Tuning a nanobody against an FMN reductase-like protein

The starting design is a 113-residue nanobody, modelled against the loops and neighbouring helices of an NADPH-dependent FMN reductase-like domain-containing protein from Myxococcota.

Target sequence: MRVLAIAGSLRATSSNAALLRAASRVAPAGTELTIYDGLGGLPHFTPDLDVEPIPEPVSALRAQIGAVDALAISSPEYAHGMPGSLKNALDWLVSALEPIGKPVLLVSASPGGALHAHAQLLEVLRTMSMQVIDGGAYVFSRAQLDGEGGITAPQVVAALATGFARLAQACAAG

Starting nanobody: QVQLQESGGGLVQPGGSLRLSCAASGTTVSENIMGWYRQAPGKERELVASIGTYGYTKYAESVEGRFTISRDNVKNTLYLQMNSLKPEDTAMYYCRDFNTKSWGQGTQVTVSS

Predicted starting complex, target first:
Amino acid sequence: MRVLAIAGSLRATSSNAALLRAASRVAPAGTELTIYDGLGGLPHFTPDLDVEPIPEPVSALRAQIGAVDALAISSPEYAHGMPGSLKNALDWLVSALEPIGKPVLLVSASPGGALHAHAQLLEVLRTMSMQVIDGGAYVFSRAQLDGEGGITAPQVVAALATGFARLAQACAAG
Amino acid sequence: QVQLQESGGGLVQPGGSLRLSCAASGTTVSENIMGWYRQAPGKERELVASIGTYGYTKYAESVEGRFTISRDNVKNTLYLQMNSLKPEDTAMYYCRDFNTKSWGQGTQVTVSS
């Protein structure tokens, strides 16, 4: 399966980006994972701009979603909510047809836990009519990464393995 | 065993209306993401309308304001009400269950003078 991976952080060194990069080690064989790098380039959502011609960064995001079998989202929690940049990307997807019915694995991970962001993200993704696979919310930080990008927290490794197996099942269902 | 059975297609004049039905068995339309696709000759199959598990609907721009997706949970049936039909709406229409990846056999809609 082809997977577009979105980390809810603008930092290349973020724990959530590292978590998604490590996911290739636990994903089913034949999984092609691509990390989306355009989050910081999206304009702020406004209904006035959600008309043709669609802003190029938005149309590129929508096209990338249309070209894959599934999404994987790893999100931190900022101030008991999802990151504003991630929510902005999701706002641009509300009117889009490409996300409809697409399987999405959600894993929320933050040093203080991510229960509030996770709950909000589940609601938003379901509102967009995506097939949401709840990968859970975890206490997670860079302290649980080894020097080679591996995850040293067994609970998180198991959750990623289970989550990607469920994601593959959703892509192959029927 | 999931089965989706479309009906309600036919020949209609421009400006007319049709209601398509998709009777489902082996799946529950109220618990799944459901949709209608269409395929015109020589074109790719395209999503026309969807309804999510929370009841949110989405429409292709070409049909918004003219088509309405709905469901009857008692009859386990998905509907597409098509109003103000145009010749470009001529296509084979398919019911889709996104969760089970199931398709119906399709029902032909032809809009012609």

Residues are numbered sequentially along each chain, with no antibody numbering scheme. In CDR1, I33 rests against target G101, S129, M130 and Q131. In CDR2, Y54 and Y56 lie on target R126 and T127 respectively, while K58 hydrogen-bonds to the backbone of target V94 and A96. Binder L47, S50, K58 and F98 gather around target I100. In CDR3, F98 and N99 meet target Q131, and K101 reaches the end of the target chain around A170.

Every structure and outcome here comes from a prediction model, and none is a laboratory measurement. Each mutant is built on the best design so far, called the template, and compared with it.

1. What does Y56D, which replaces a CDR2 aromatic ring with a short acid, do? Result: predicted binding is improved. The aspartate keeps the tyrosine's contact with target T127 and adds a hydrogen bond to target S129. That bond may outweigh the one binder K58 loses to the backbone of target A96. Y56D joins the template.

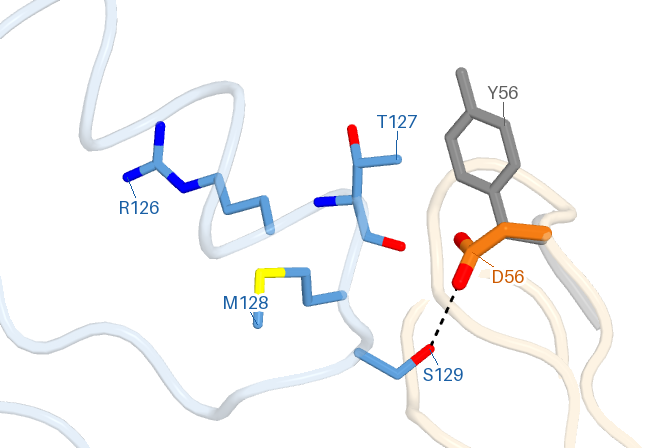
Y56D beside target R126, T127, M128 and S129, with the old side chain in gray, the new one in orange and target residues in blue. Dashes in these pictures mark polar contacts in a single prediction; the discussion ignores those that don't recur across predictions.

2. What happens when I33V trims a carbon from a CDR1 side chain? Result: the modelled interaction gets weaker. Valine still meets target G101 and S129 but loses isoleucine's contacts with M130 and Q131. Both side chains are branched and hydrophobic, so reach is the likely difference. The template keeps I33.

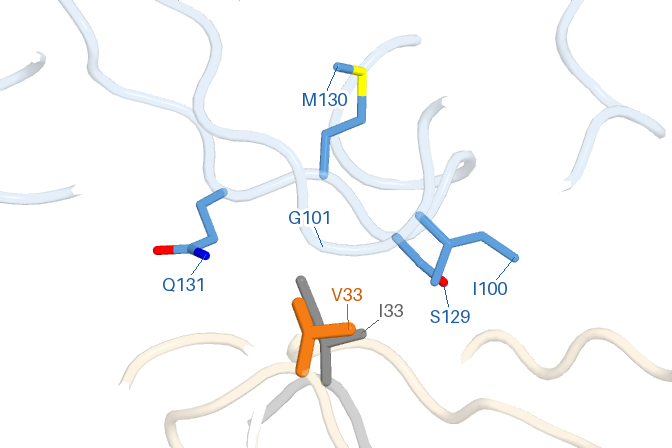
I33V with target I100, G101, S129, M130 and Q131.

3. How does K101R, an exchange of positive side chains in CDR3, fare? Result: the mutant is a poorer predicted binder. Lysine hydrogen-bonds to the backbone of target A170 and lies along C171, A173 and G174. Arginine keeps most of this, losing G174 but adding a bond to the C171 backbone, while binder K58 gains one to the backbone of target M128. The contacts do not readily explain the decline, and K101 stays.

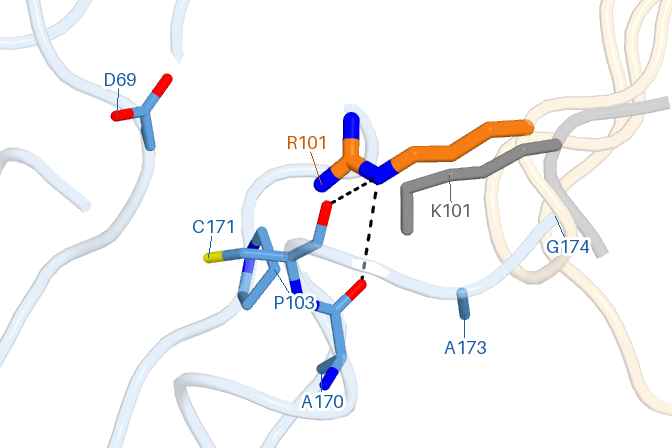
K101R near target A170, C171, A173 and G174.

4. What is the effect of F98S, which puts a small polar residue in CDR3? Result: predicted binding is much weaker. Phenylalanine sits against target I100 and G101, and its backbone hydrogen-bonds to target Q131. The mutant cannot be placed reliably on the target. Serine could in principle make the same backbone bond, which points to the missing hydrophobic ring as the cause. F98 is retained.

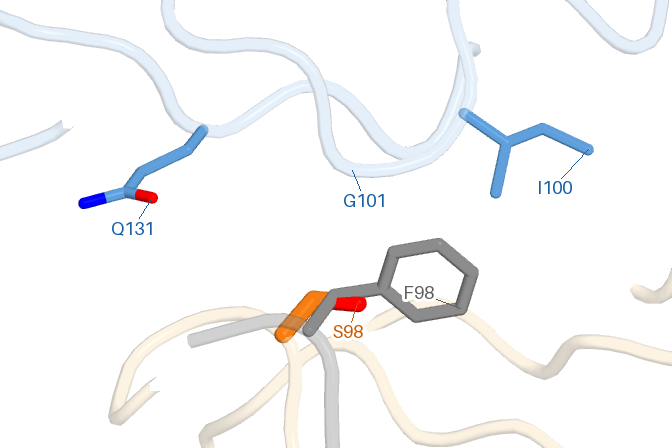
F98S with target I100, G101 and Q131.

5. What about I33V/T100S, which shortens side chains in both CDR1 and CDR3? Result: the pair underperforms badly in silico. In the template, I33 spans target G101 and S129 through Q131, while binder T100 only grazes target G174. The mutant has no dependable binding geometry to compare. The drop exceeds that of I33V alone, suggesting that T100S adds a cost in this combination. Neither is kept.

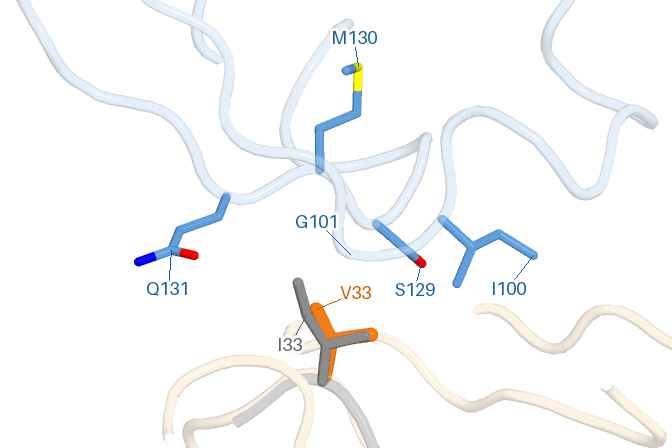
The I33V site among target I100, G101, S129, M130 and Q131.

6. Does Y59F/K101S, removing a CDR2 hydroxyl and a CDR3 charge, make a difference? Result: predicted binding is reduced. Either ring at binder position 59 just brushes target L97. Serine at 101 hydrogen-bonds to the backbone of target A173 but gives up lysine's A170 bond and its packing, and binder S50 loses contact with target I100. K101S is the likelier cause, though the pair does not isolate it. The template is unchanged.

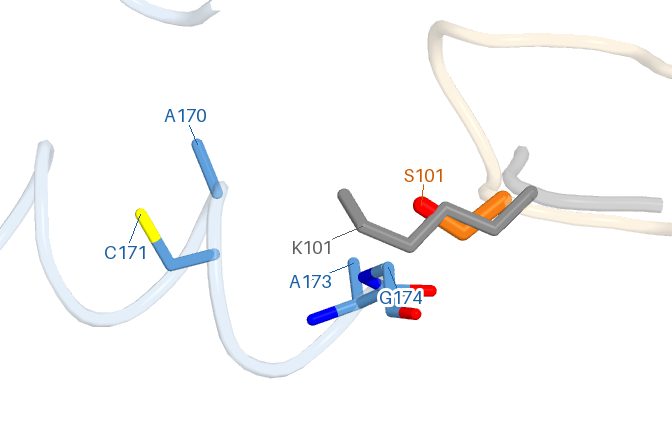
The K101S site beside target A170, C171, A173 and G174.

7. What follows from K58N, which turns a long CDR2 cation into a short amide? Result: the modelled interaction gets stronger. In this template, lysine's only steady contact is with target I100. Asparagine keeps it and hydrogen-bonds to the backbone of target V94, perhaps because a less flexible donor suits this loop. The gain comes even though binder D56 loses its bond to target S129 and binder S50 eases off target I100. The template is now Y56D/K58N.

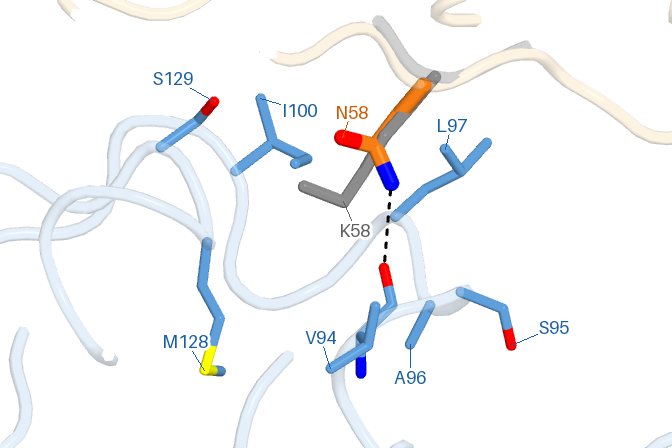
K58N with target V94, S95, A96, L97 and I100.

8. How does the interface respond to K101E, a charge reversal in CDR3? Result: predicted binding is sharply reduced. The template's lysine lies along target C171, A173 and G174, whereas the mutant's placement is uncertain. Backbone carbonyls at the end of a helix generally favor a positive neighbour, so glutamate is plausibly a poor match. K101 remains.

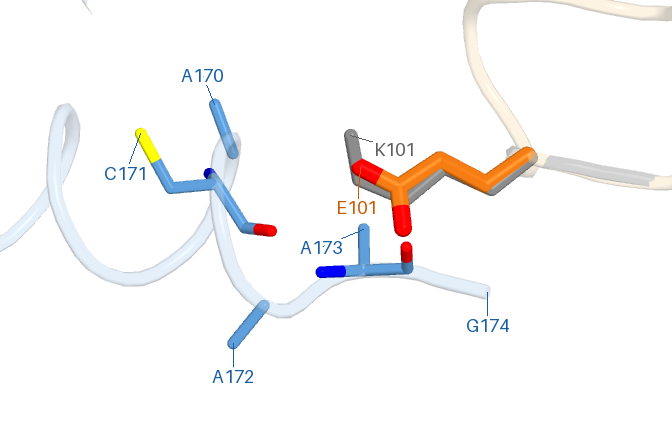
K101E overlaid on the template's pose, beside target A170 through G174.

9. What does Y54L, an aromatic-to-aliphatic change in CDR2, bring? Result: this mutant underperforms the template in silico. Tyrosine contacts target E123, R126 and T127 and hydrogen-bonds to E123. Leucine keeps R126 and T127, but it is shorter and has no hydroxyl, and losing E123 probably accounts for the decline. The mutant is set aside.

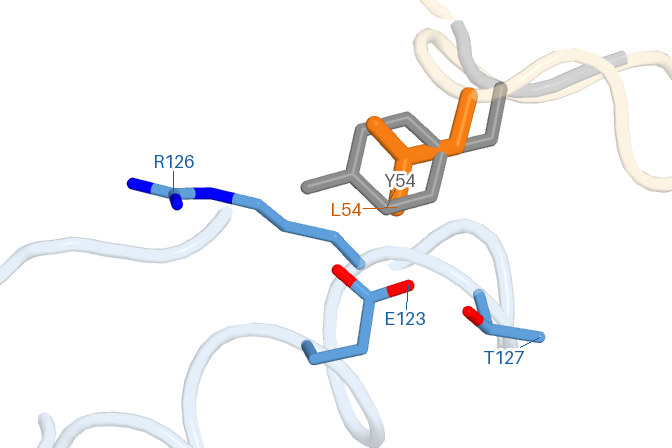
Y54L against target E123, R126 and T127.

10. And K101T, with a short, neutral, branched residue in CDR3? Result: the modelled interaction gets far weaker. No trustworthy arrangement emerges to replace lysine's contacts with target C171, A173 and G174. Since threonine adds no negative charge, simply losing lysine's reach and amine seems to be costly. The template holds on to K101.

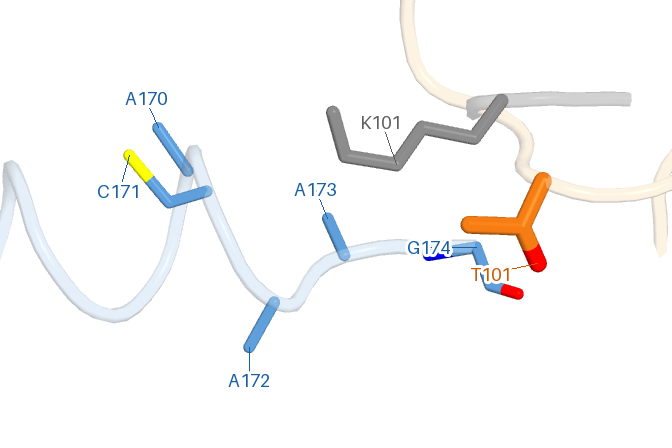
K101T superimposed on the template's pose, with target A170 through G174.

11. What happens when D56K reverses a charge in CDR2? Result: the mutant is a much poorer predicted binder. Aspartate rests on target T127, while the lysine version finds no convincing position on the target. Lysine may be too long for the site, or its charge may be unwelcome near target R126. The mutation is dropped.

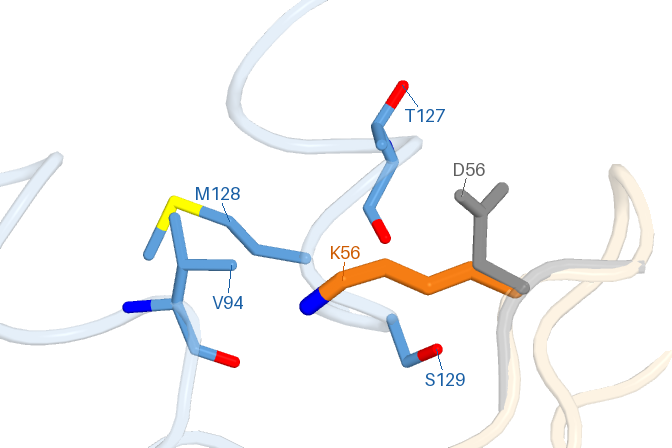
D56K laid onto the template's pose, near target V94, T127, M128 and S129.

12. How does T28I/Y54E, a CDR1 hydrophobe paired with a CDR2 acid, perform? Result: predicted binding is far weaker. Binder T28 has no consistent target contact, whereas Y54 lies across target E123, R126 and T127. The mutant's geometry is too uncertain to read. Glutamate would replace a hydrogen-bond donor to E123 with a like charge, a plausible penalty, although T28I could contribute. Neither goes forward.

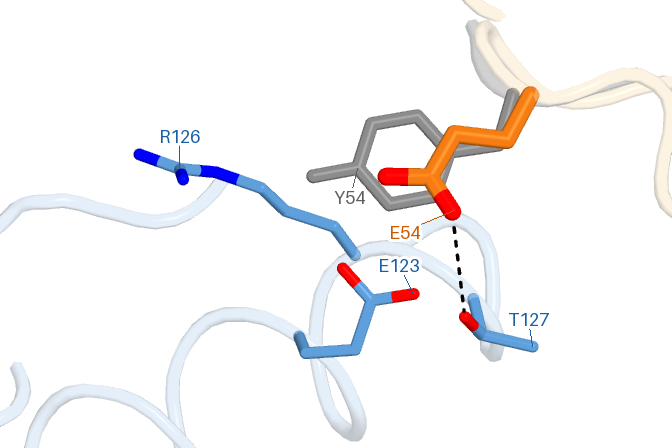
The Y54E site with target E123, R126 and T127.

13. What comes of Y54L/D56L, which places leucines close together in CDR2? Result: the pair outperforms the template in silico. L54 again keeps target R126 and T127 and loses E123. L56 trades aspartate's packing against target T127 for light contact with V94, T127, M128 and S129, and binder I33 loses target Q131. Y54L alone was unfavorable on this same template, so D56L makes the difference, at least alongside L54. Leucine may be easier than a charge to bury on this partly nonpolar patch, though such faint contacts explain little. Both mutations enter the template.

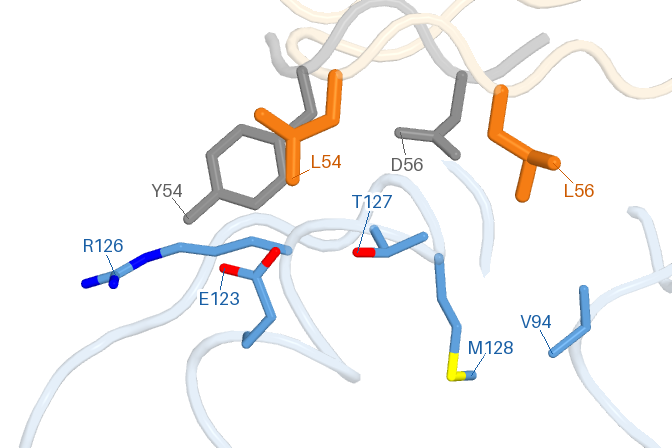
Y54L/D56L with target V94, E123, R126, T127 and M128.

14. What is the effect of L56F/N99L, adding a ring in CDR2 and a hydrophobe in CDR3? Result: predicted binding is greatly reduced. Phenylalanine settles on target T127 alone, in place of leucine's broad, light contact. Binder position 99 skims target Q131 as before, but neighbouring F98 loses its backbone hydrogen bond to Q131. That loss may matter, and either mutation could cause it. Both are discarded.

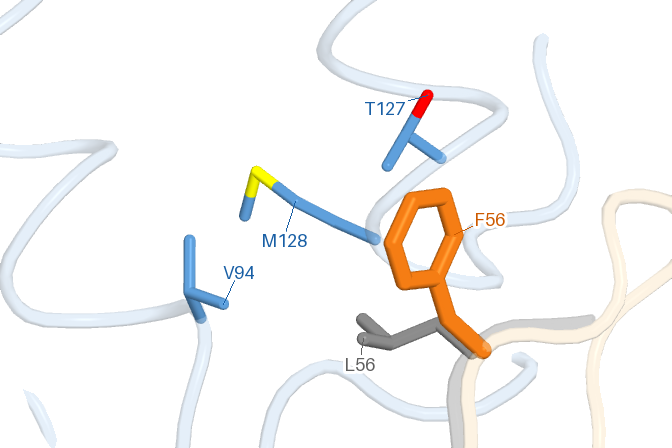
The L56F site near target V94, T127 and M128.

15. Where does L54D, a short acid facing the target helix from CDR2, lead? Result: the modelled interaction gets much weaker. Leucine lies against target R126 and T127, while aspartate hardly reaches T127. Binder I33 also loses target M130, and binder E61 comes up against target E52, another acid. Lost packing and repulsion from target E123 are likely causes, in line with the mutant containing Y54E. L54 stays.

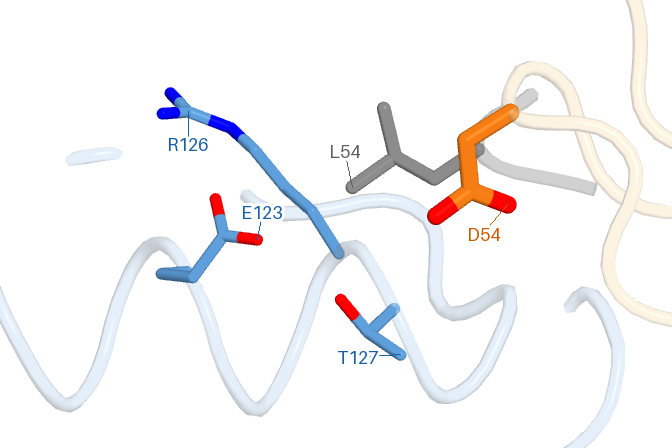
L54D beside target E123, R126 and T127.

16. What does S50R, swapping a small CDR2 residue for a long cation, do? Result: the mutant is a far poorer predicted binder. Serine makes only glancing contact with target I100, and with arginine the complex cannot be modelled with confidence. The larger side chain may crowd the space where binder L47, N58 and F98 meet target I100. S50 is kept.

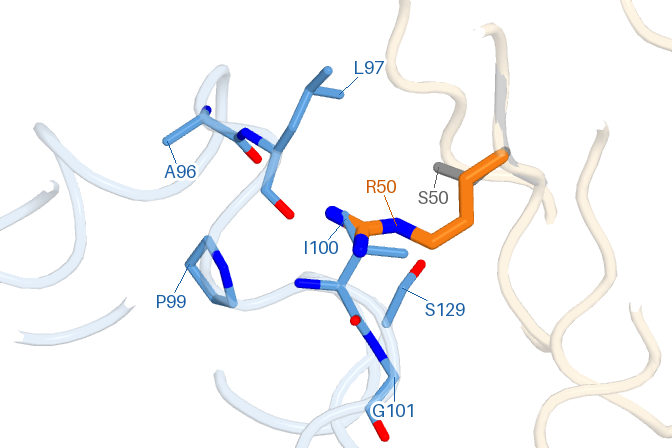
S50R overlaid on the template's pose, with target A96, L97, P99, I100, G101 and S129.

The best design overall is mutant 13, which is Y54L/Y56L/K58N relative to the start. It is a far better predicted binder than the starting nanobody, although confidence in its modelled interface is only moderate.

Final nanobody: QVQLQESGGGLVQPGGSLRLSCAASGTTVSENIMGWYRQAPGKERELVASIGTLGLTNYAESVEGRFTISRDNVKNTLYLQMNSLKPEDTAMYYCRDFNTKSWGQGTQVTVSS

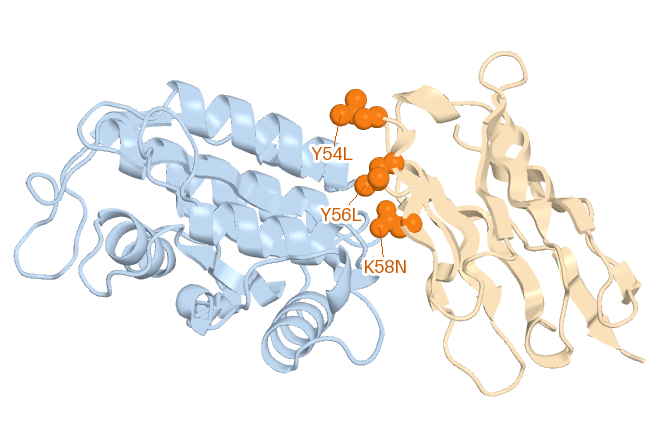
The whole final complex, with the target in pale blue, the binder in pale orange and the side chains that differ from the start as orange spheres.

For this target, the predictions favor a hydrophobic core around target I100, supplied by binder L47 and the ring of F98, whose backbone also bonds to target Q131. Beside that core they favor isoleucine at binder position 33 to reach target M130, a small residue at binder 50, and asparagine at binder 58 to bond with the backbone of target V94 and A96. At the end of the target chain, binder K101 is preferred to every replacement tried, even arginine.

Near target R126 and T127, the predictions favor leucines at binder 54 and 56 as a pair, since leucine at 54 is a setback while 56 is still aspartate. They argue against an acid at binder 54 or 101, lysine at 56, arginine at 50, and shorter side chains at 33, 98 or 101. An aromatic ring at 56 also looks unfavorable, though part of that evidence comes from a double mutant.